The target is the cell division protein DamX from Pseudomonas fluorescens.

Target sequence: MTVAKAAGGSWYAGQPTGNYVVQILGTSSESAAQNFVKEQGGEYRYFKKVLNGKPLYVITYGNFANRDAAVSAIKALPAKVQAGKPWPRTVASVQQELATTR

Starting minibinder: QSEEELEADFEMIIEQAKYQIKEGGSPEFYEYALDAIKTSSKASGNEKLYRKYKKKLRSIYRKYYKKNGLKFKKQ

Computed backbone of the complex, before any changes:
């Protein structure tokens, strides 16, 4: 069992590249991302990226074997989370973002 | 990831952008959304899809930036 906390990319680097995560939101505040993950619990994680010289903390949910599973999981999220229009994305795309941010 | 799946993912990014704009969206989300489209398009080698969704995203933000009295900065 992997550690649920991830500040950076190590958890994402260890996952099958064809898997999906659900992108929840991005914030410039690491403490806001940390609080969100703590309050929501076990399936939420975040990673740091640098975009145009600024840190951005991206919160994701879950780890799904295919896109349909990720889409179904979105429908089960709390209503206030769904309102933010979460979207599925491949682990490969997250890994690519991490690789380009140094 | 198939081209059809990538296109569907990008349509969902567009929907998230529309939501953010309605909630008083920030310039940071535009830059993030564009970067996500760019990164996923490059990973799939699909320049045509990148250009298509870059154009869609810009169109959405240009309209709403004028509404909020902000200058929209091009990539």
């Amino acid at each position: 069992m992997t550690v649920a906390k991830a500040a950076g990319g190590s958890w994402y680097a260890g996952q099958p590249t064809g898997n999906y995560v659900v992108q929840i939101l991005g914030t410039s505040s690491e403490s806001a991302a940390q609080n969100f993950v703590k309050e929501q619990g076990g399936e939420y994680r975040y990673f740091k990226k640098v975009l145009n010289g600024k840190p951005l903390y991206v919160i994701t949910y879950g780890n799904f074997a295919n896109r349909d599973a990720a889409v179904s999981a979105i429908k089960a999220l709390p209503a206030k989370v769904q309102a933010g229009k979460p979207w599925p994305r491949t682990v490969a795309s997250v890994q690519q973002e991490l690789a380009t941010t140094r | 990831q198939s081209e059809e799946e990538l296109e569907a993912d990008f349509e969902m990014i567009i929907e998230q952008a529309k939501y953010q704009i309605k909630e008083g969206g920030s310039p940071e989300f535009y830059e993030y959304a564009l970067d996500a489209i760019k990164t996923s398009s490059k990973a799939s080698g699909n320049e045509k899809l990148y250009r298509k969704y870059k154009k869609k995203l810009r169109s959405i933000y240009r309209k709403y930036y004028k509404k909020n009295g902000l200058k929209f900065k091009k990539q």

All structures and effects described here are computational predictions, judged at the binding interface rather than measured.

## Position 9

What does p.Asp9Val do in the binder's first helix? The variant is expected to be a weaker binder than the starting design, the initial baseline. Asp9 forms a salt bridge with target Arg67, which uncharged valine cannot reproduce. That loss is a plausible cause, though the variant has no reliable modelled placement.

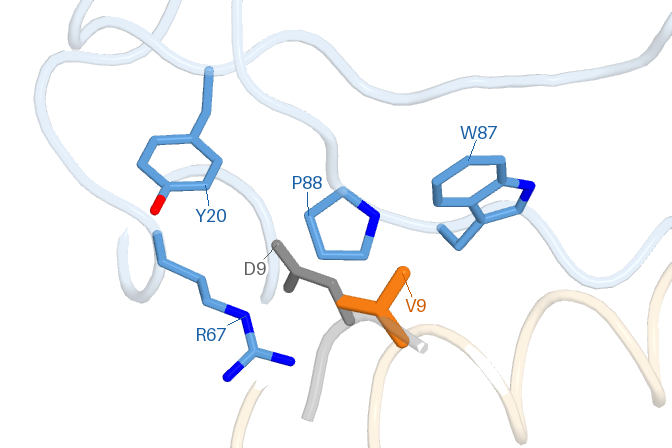
The p.Asp9Val site with target Tyr20, Arg67, Trp87 and Pro88, showing the old side chain in gray, the new in orange and target residues in blue. Dashes in these pictures mark polar contacts in a single prediction; only those that persist from model to model count as bonds in the text.

## Positions 8 and 16

How do p.Ala8Phe and p.Gln16Met fare together? Weaker binding is expected. Binder Ala8 only grazes target Arg67, whereas Gln16 hydrogen-bonds to target Trp87 and the backbone of Gly84 and Lys85. Methionine lacks the amide for those bonds, but the variant's placement is uncertain, and the added phenylalanine could also be responsible.

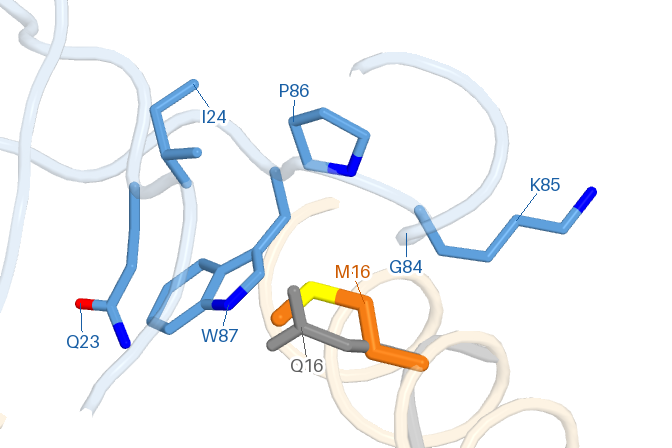
The p.Gln16Met replacement laid onto the baseline pose, near target Gly84, Lys85 and Trp87.

## Position 13

What follows from p.Ile13Tyr in the first helix? This variant is expected to bind more weakly than the baseline. Binder Ile13 rests against target Trp87. A large, rigid ring may be hard to accommodate there, although the prediction gives no dependable pose in which to check.

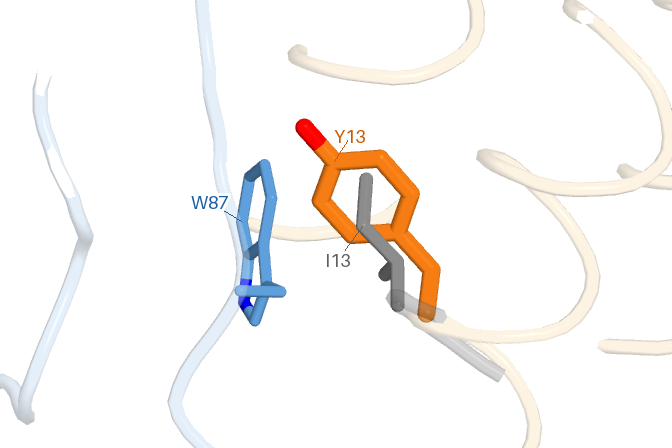
The p.Ile13Tyr site beside target Trp87.

## Position 35

What happens with p.Asp35Ser in the second helix? A weaker binder is the expected result. Binder Asp35 forms a salt bridge with target Lys49 and touches Leu51, while lying near the like-charged Glu97. Serine removes both attraction and repulsion, so the attraction may matter more, though the variant cannot be placed with confidence.

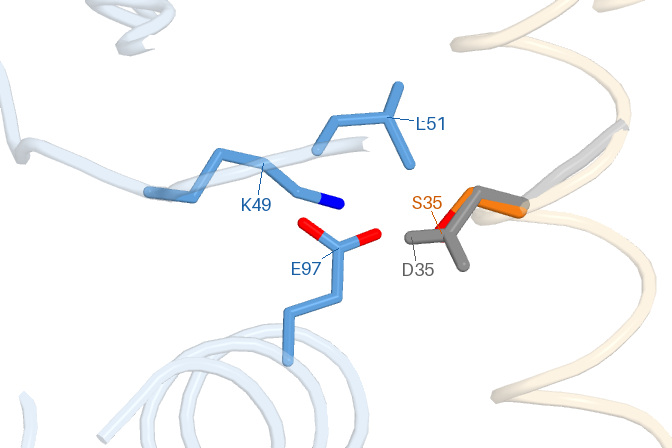
The p.Asp35Ser replacement laid onto the baseline pose, with target Lys49, Leu51 and Glu97.

## Positions 1 and 5

How does the binder respond to p.Gln1Glu with p.Glu5Arg? It is expected to bind more weakly. Binder Gln1 only brushes target Tyr20 and Thr90, while Glu5 lies against target Arg67. Arginine at position 5 could bring two positive charges together, but no trustworthy pose emerges, and the replacements are not tested separately.

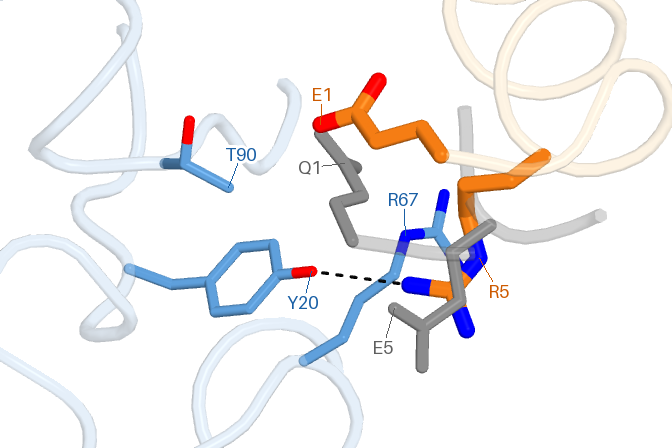
The p.Gln1Glu and p.Glu5Arg sites with target Tyr20, Arg67 and Thr90.

## Position 13 again

What about p.Ile13Ala? The variant is expected to be a much stronger binder and becomes the baseline. Alanine still touches target Trp87, while binder Asp9 gains packing against target Arg67 and Pro88, and Gln1 against Tyr20. Some contacts go, including the hydrogen bond from binder Tyr32 to target Arg89. Isoleucine branches close to the backbone and favors helices less than alanine, so removing it may let the helix settle better.

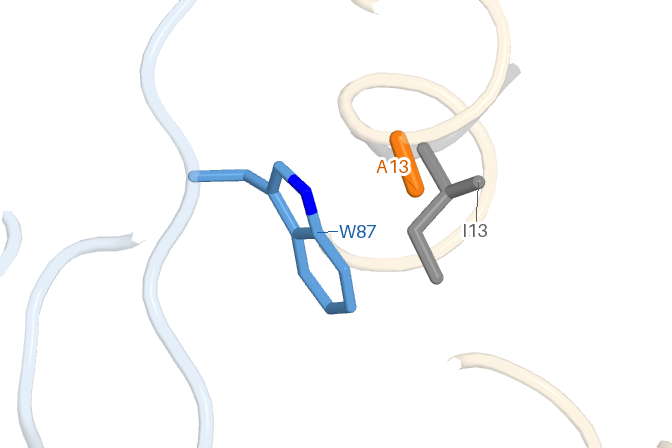
The p.Ile13Ala site beside target Trp87.

## Positions 16 and 43

What comes of pairing p.Gln16Trp with p.Ala43Asn? Expected binding is far weaker than the new baseline's. Binder Gln16 hydrogen-bonds to the backbone of target Gln23, Ile24 and Lys85 and to the side chains of Gln23 and Trp87. Tryptophan keeps the packing against Lys85 and Trp87 but none of those bonds. In the second helix, Asn43 loses alanine's close fit against target Ala92 and Ser93, so either replacement could contribute.

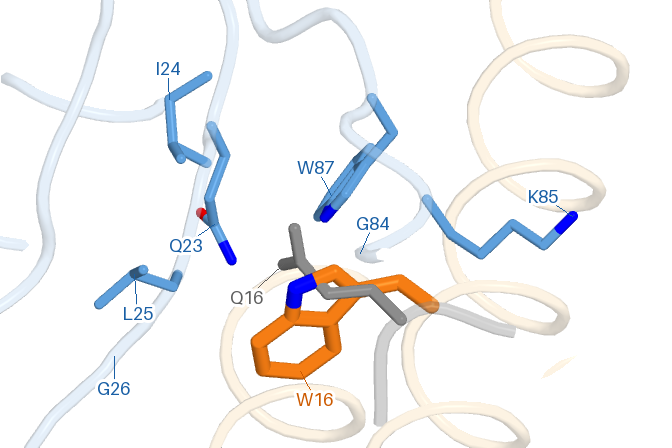
The p.Gln16Trp site with target Gln23, Ile24, Lys85 and Trp87.

## Positions 27 and 36

Where do p.Pro27Asp and p.Ala36Gly, both in the second helix, lead? They give what is expected to be a stronger binder, and both join the baseline. Neither residue at position 27 holds a steady target contact. Binder Ala36 leans on target Trp87, which glycine only skims, while binder Asp9 now reaches Trp87 and Tyr32 reaches target Leu25. Losing the methyl group may allow a closer approach, or aspartate may suit the start of the helix; the credit cannot be divided.

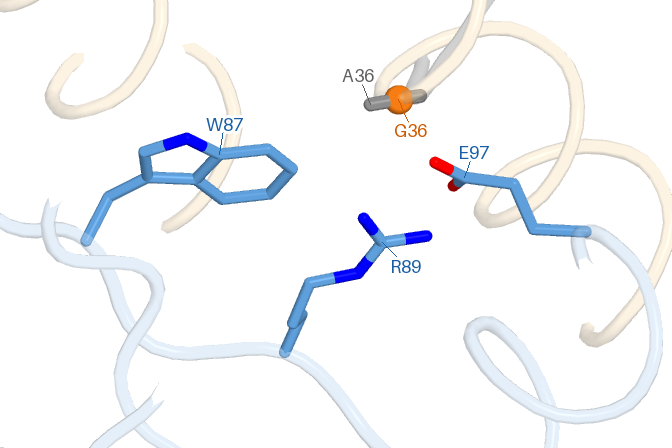
The p.Ala36Gly site with target Trp87, Arg89 and Glu97.

## Position 13 once more

What is the effect of p.Ala13Leu? The variant is expected to bind about as well as the baseline, so alanine stays. Leucine also rests on target Trp87. Binder Tyr32 gains packing with target Leu56, while Asp9, Phe10 and Glu15 lose packing with target Arg67, Trp87 and Lys85, respectively. Small size alone therefore seems not to explain alanine's earlier gain. Alanine and leucine both favor helices and lack isoleucine's early branch and tyrosine's ring.

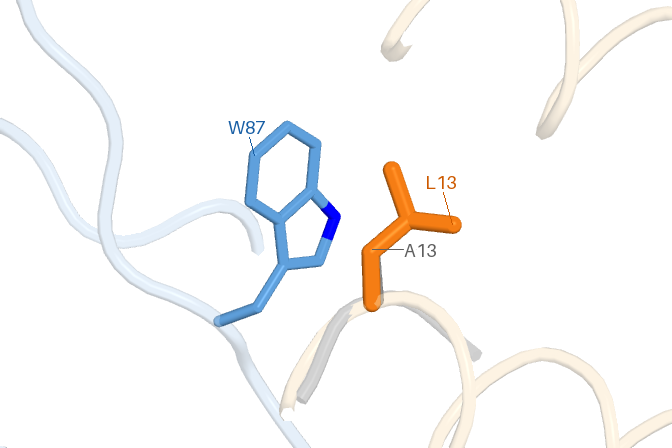
The p.Ala13Leu site beside target Trp87.

## Position 12

How does p.Met12Lys play out in the first helix? It is expected to make the binder weaker. Met12 covers target Trp87 and Pro88, but lysine keeps only Trp87, and binder Asp9 loses its contact with that ring. New hydrogen bonds from binder Gln16 and Thr39 evidently do not compensate. This patch probably prefers a nonpolar side chain to a charged one.

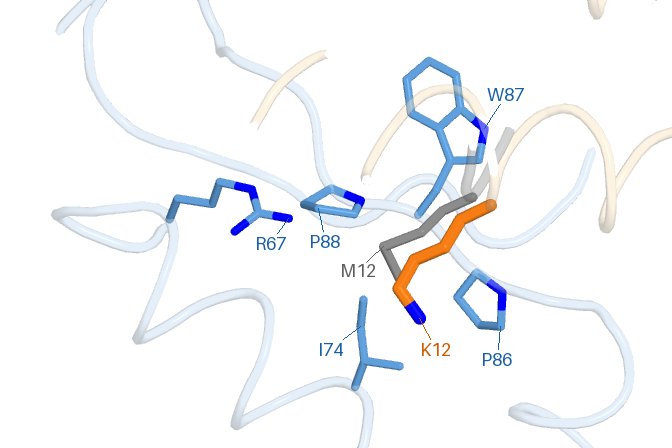
The p.Met12Lys site with target Arg67, Trp87 and Pro88.

## Positions 16 and 36

What if p.Gln16Asp is combined with p.Gly36Tyr? A far weaker binder is expected. Aspartate cannot donate hydrogen bonds as the amide of binder Gln16 does, and tyrosine puts a large ring where Gly36 sits near target Lys49, Trp87, Arg89 and Glu97. Either could disrupt the interface, but with no credible pose for the variant, both explanations remain tentative.

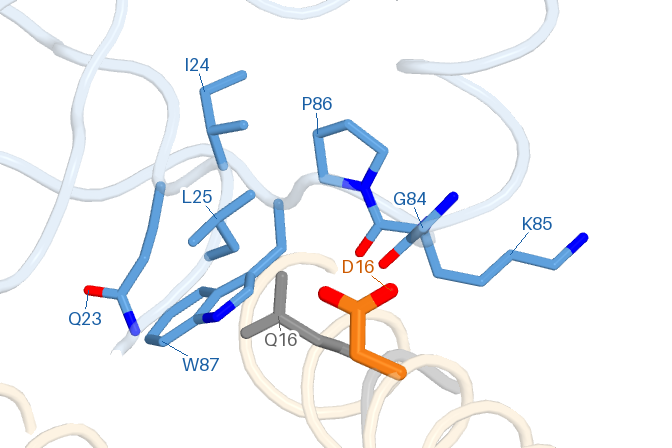
The p.Gln16Asp replacement laid onto the baseline pose, near target Gln23, Ile24, Lys85 and Trp87.

## Position 9 again

And p.Asp9Ser? This variant is expected to be a much weaker binder. In the baseline, Asp9 pairs its charge with target Arg67 and also nestles against Trp87 and Pro88. With serine the binder adopts a different pose, in which position 9 merely grazes target Gly26. Since both valine and serine lose ground, the salt bridge probably helps hold the first helix in position.

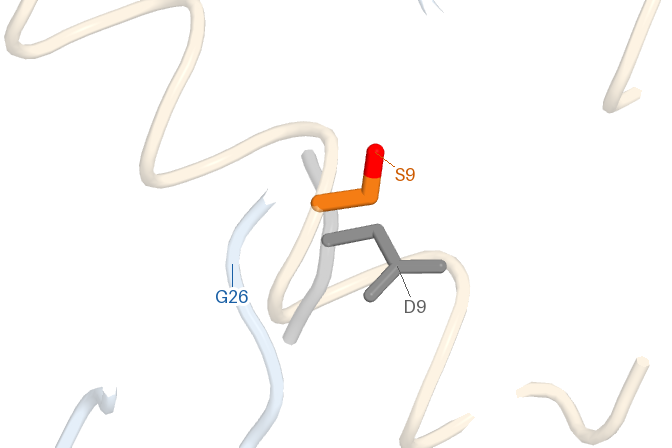
The p.Asp9Ser site near target Gly26, with the old binder laid onto the new pose.

## Position 29

What does p.Phe29Trp bring to the second helix? The variant is expected to be a stronger binder, and it takes over as the baseline. Phenylalanine hardly reaches target Gly26, whereas tryptophan lies against Gly26, Thr27 and Leu56. Binder Tyr32 trades packing with target Gln23 and Leu25 for Leu56, Gln16 gains a hydrogen bond to target Gln23, and Glu31 loses one to target Asn52. The larger ring probably covers surface that phenylalanine leaves open.

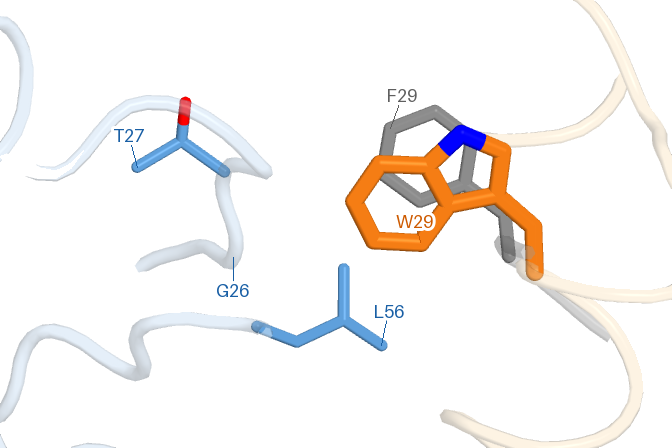
The p.Phe29Trp site with target Gly26, Thr27 and Leu56.

## Position 39

How does p.Thr39Arg compare with this baseline? Binding is expected to be much weaker. Binder Thr39 hydrogen-bonds to target Arg89 and Glu97. Arginine gives up those bonds, keeps the packing with Gln96 and bonds to Thr100 instead, while bringing its positive charge near target Lys49. The first helix also loses contacts with target Tyr20, Trp87 and Pro88. A short, neutral hydroxyl side chain seems better suited to these mixed charges.

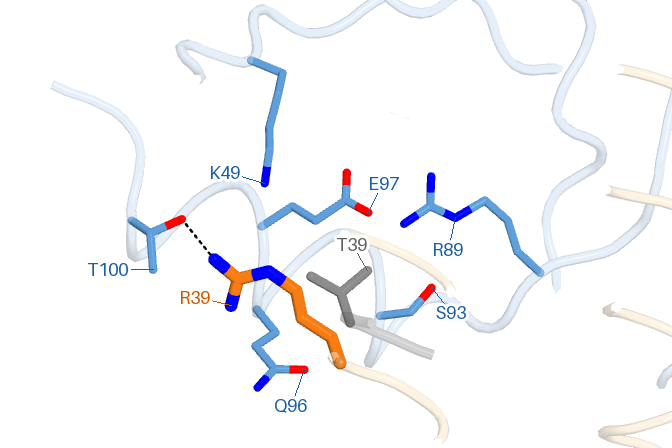
The p.Thr39Arg site with target Lys49, Arg89, Gln96, Glu97 and Thr100.

## Positions 8 and 42

What results from p.Ala8Val alongside p.Lys42Arg? The pair is expected to yield a much weaker binder. Position 8 remains only lightly in touch with target Arg67. Arg42 loosens the contact that lysine makes with target Gln96, and binder Asp9 loses its packing with target Trp87. These modest shifts do not readily explain so large a drop, and neither replacement can be singled out.

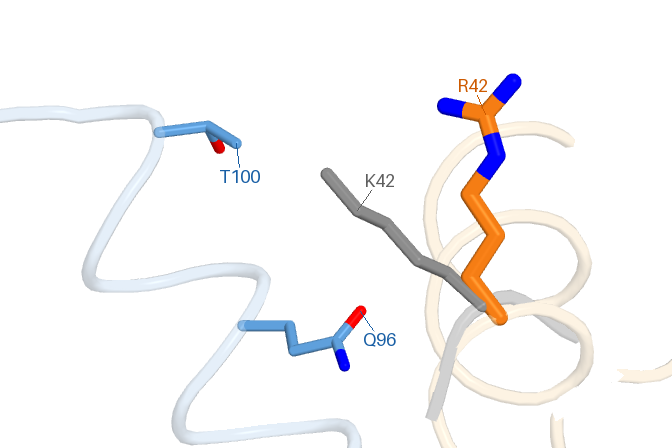
The p.Lys42Arg site with target Gln96 and Thr100.

## Position 16

What does p.Gln16Asn change? The variant is expected to be neither a stronger nor a weaker binder, and the baseline stands. The shorter amide still packs against target Lys85 and Trp87 and hydrogen-bonds to the backbone of Gly84 and Lys85, though it loses the bonds to Gln23, Ile24 and Trp87. An amide able to bond to the target's backbone may thus matter more than its exact partners.

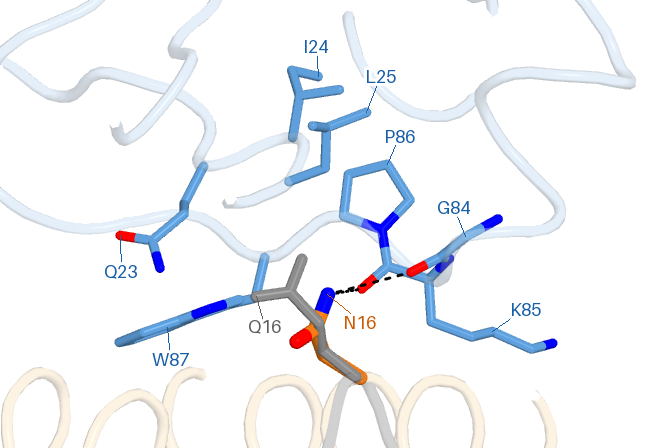
The p.Gln16Asn site with target Gln23, Ile24, Gly84, Lys85 and Trp87.

## The resulting design

Which design comes out best? It carries p.Ile13Ala, p.Pro27Asp, p.Phe29Trp and p.Ala36Gly. Its interface is predicted with confidence, and it is expected to be a much stronger binder than the starting design.

Final sequence: QSEEELEADFEMAIEQAKYQIKEGGSDEWYEYALDGIKTSSKASGNEKLYRKYKKKLRSIYRKYYKKNGLKFKKQ

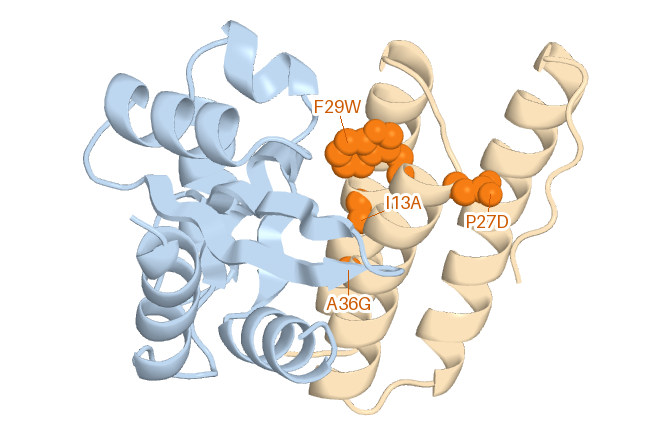
The whole final complex, with the target in pale blue, the binder in pale orange and side chains that differ from the start as orange spheres.

So what does this target want from a binder? In the first helix, the predictions favor a negative charge at position 9 for target Arg67, a nonpolar side chain at 12 over Trp87 and Pro88, and alanine or leucine at 13 against Trp87. At 16 they favor glutamine or asparagine, bonding to the target's backbone around Lys85.

In the second helix, they favor tryptophan at 29 against target Gly26, Thr27 and Leu56, aspartate at 35 for Lys49, and threonine at 39 for Arg89 and Glu97. Binder Tyr32, never replaced, both packs and hydrogen-bonds across the target's strands. Aspartate at 27 and glycine at 36 are supported only as a pair.

The predictions argue against losing the charge at binder position 9 or 35, against isoleucine or tyrosine at 13, and against a long, positive side chain at 12 or 39. Dropping the amide at 16, reversing the charge at 5, enlarging 8, 36 or 43, and placing arginine at 42 also look unfavorable, though each is seen only alongside another replacement.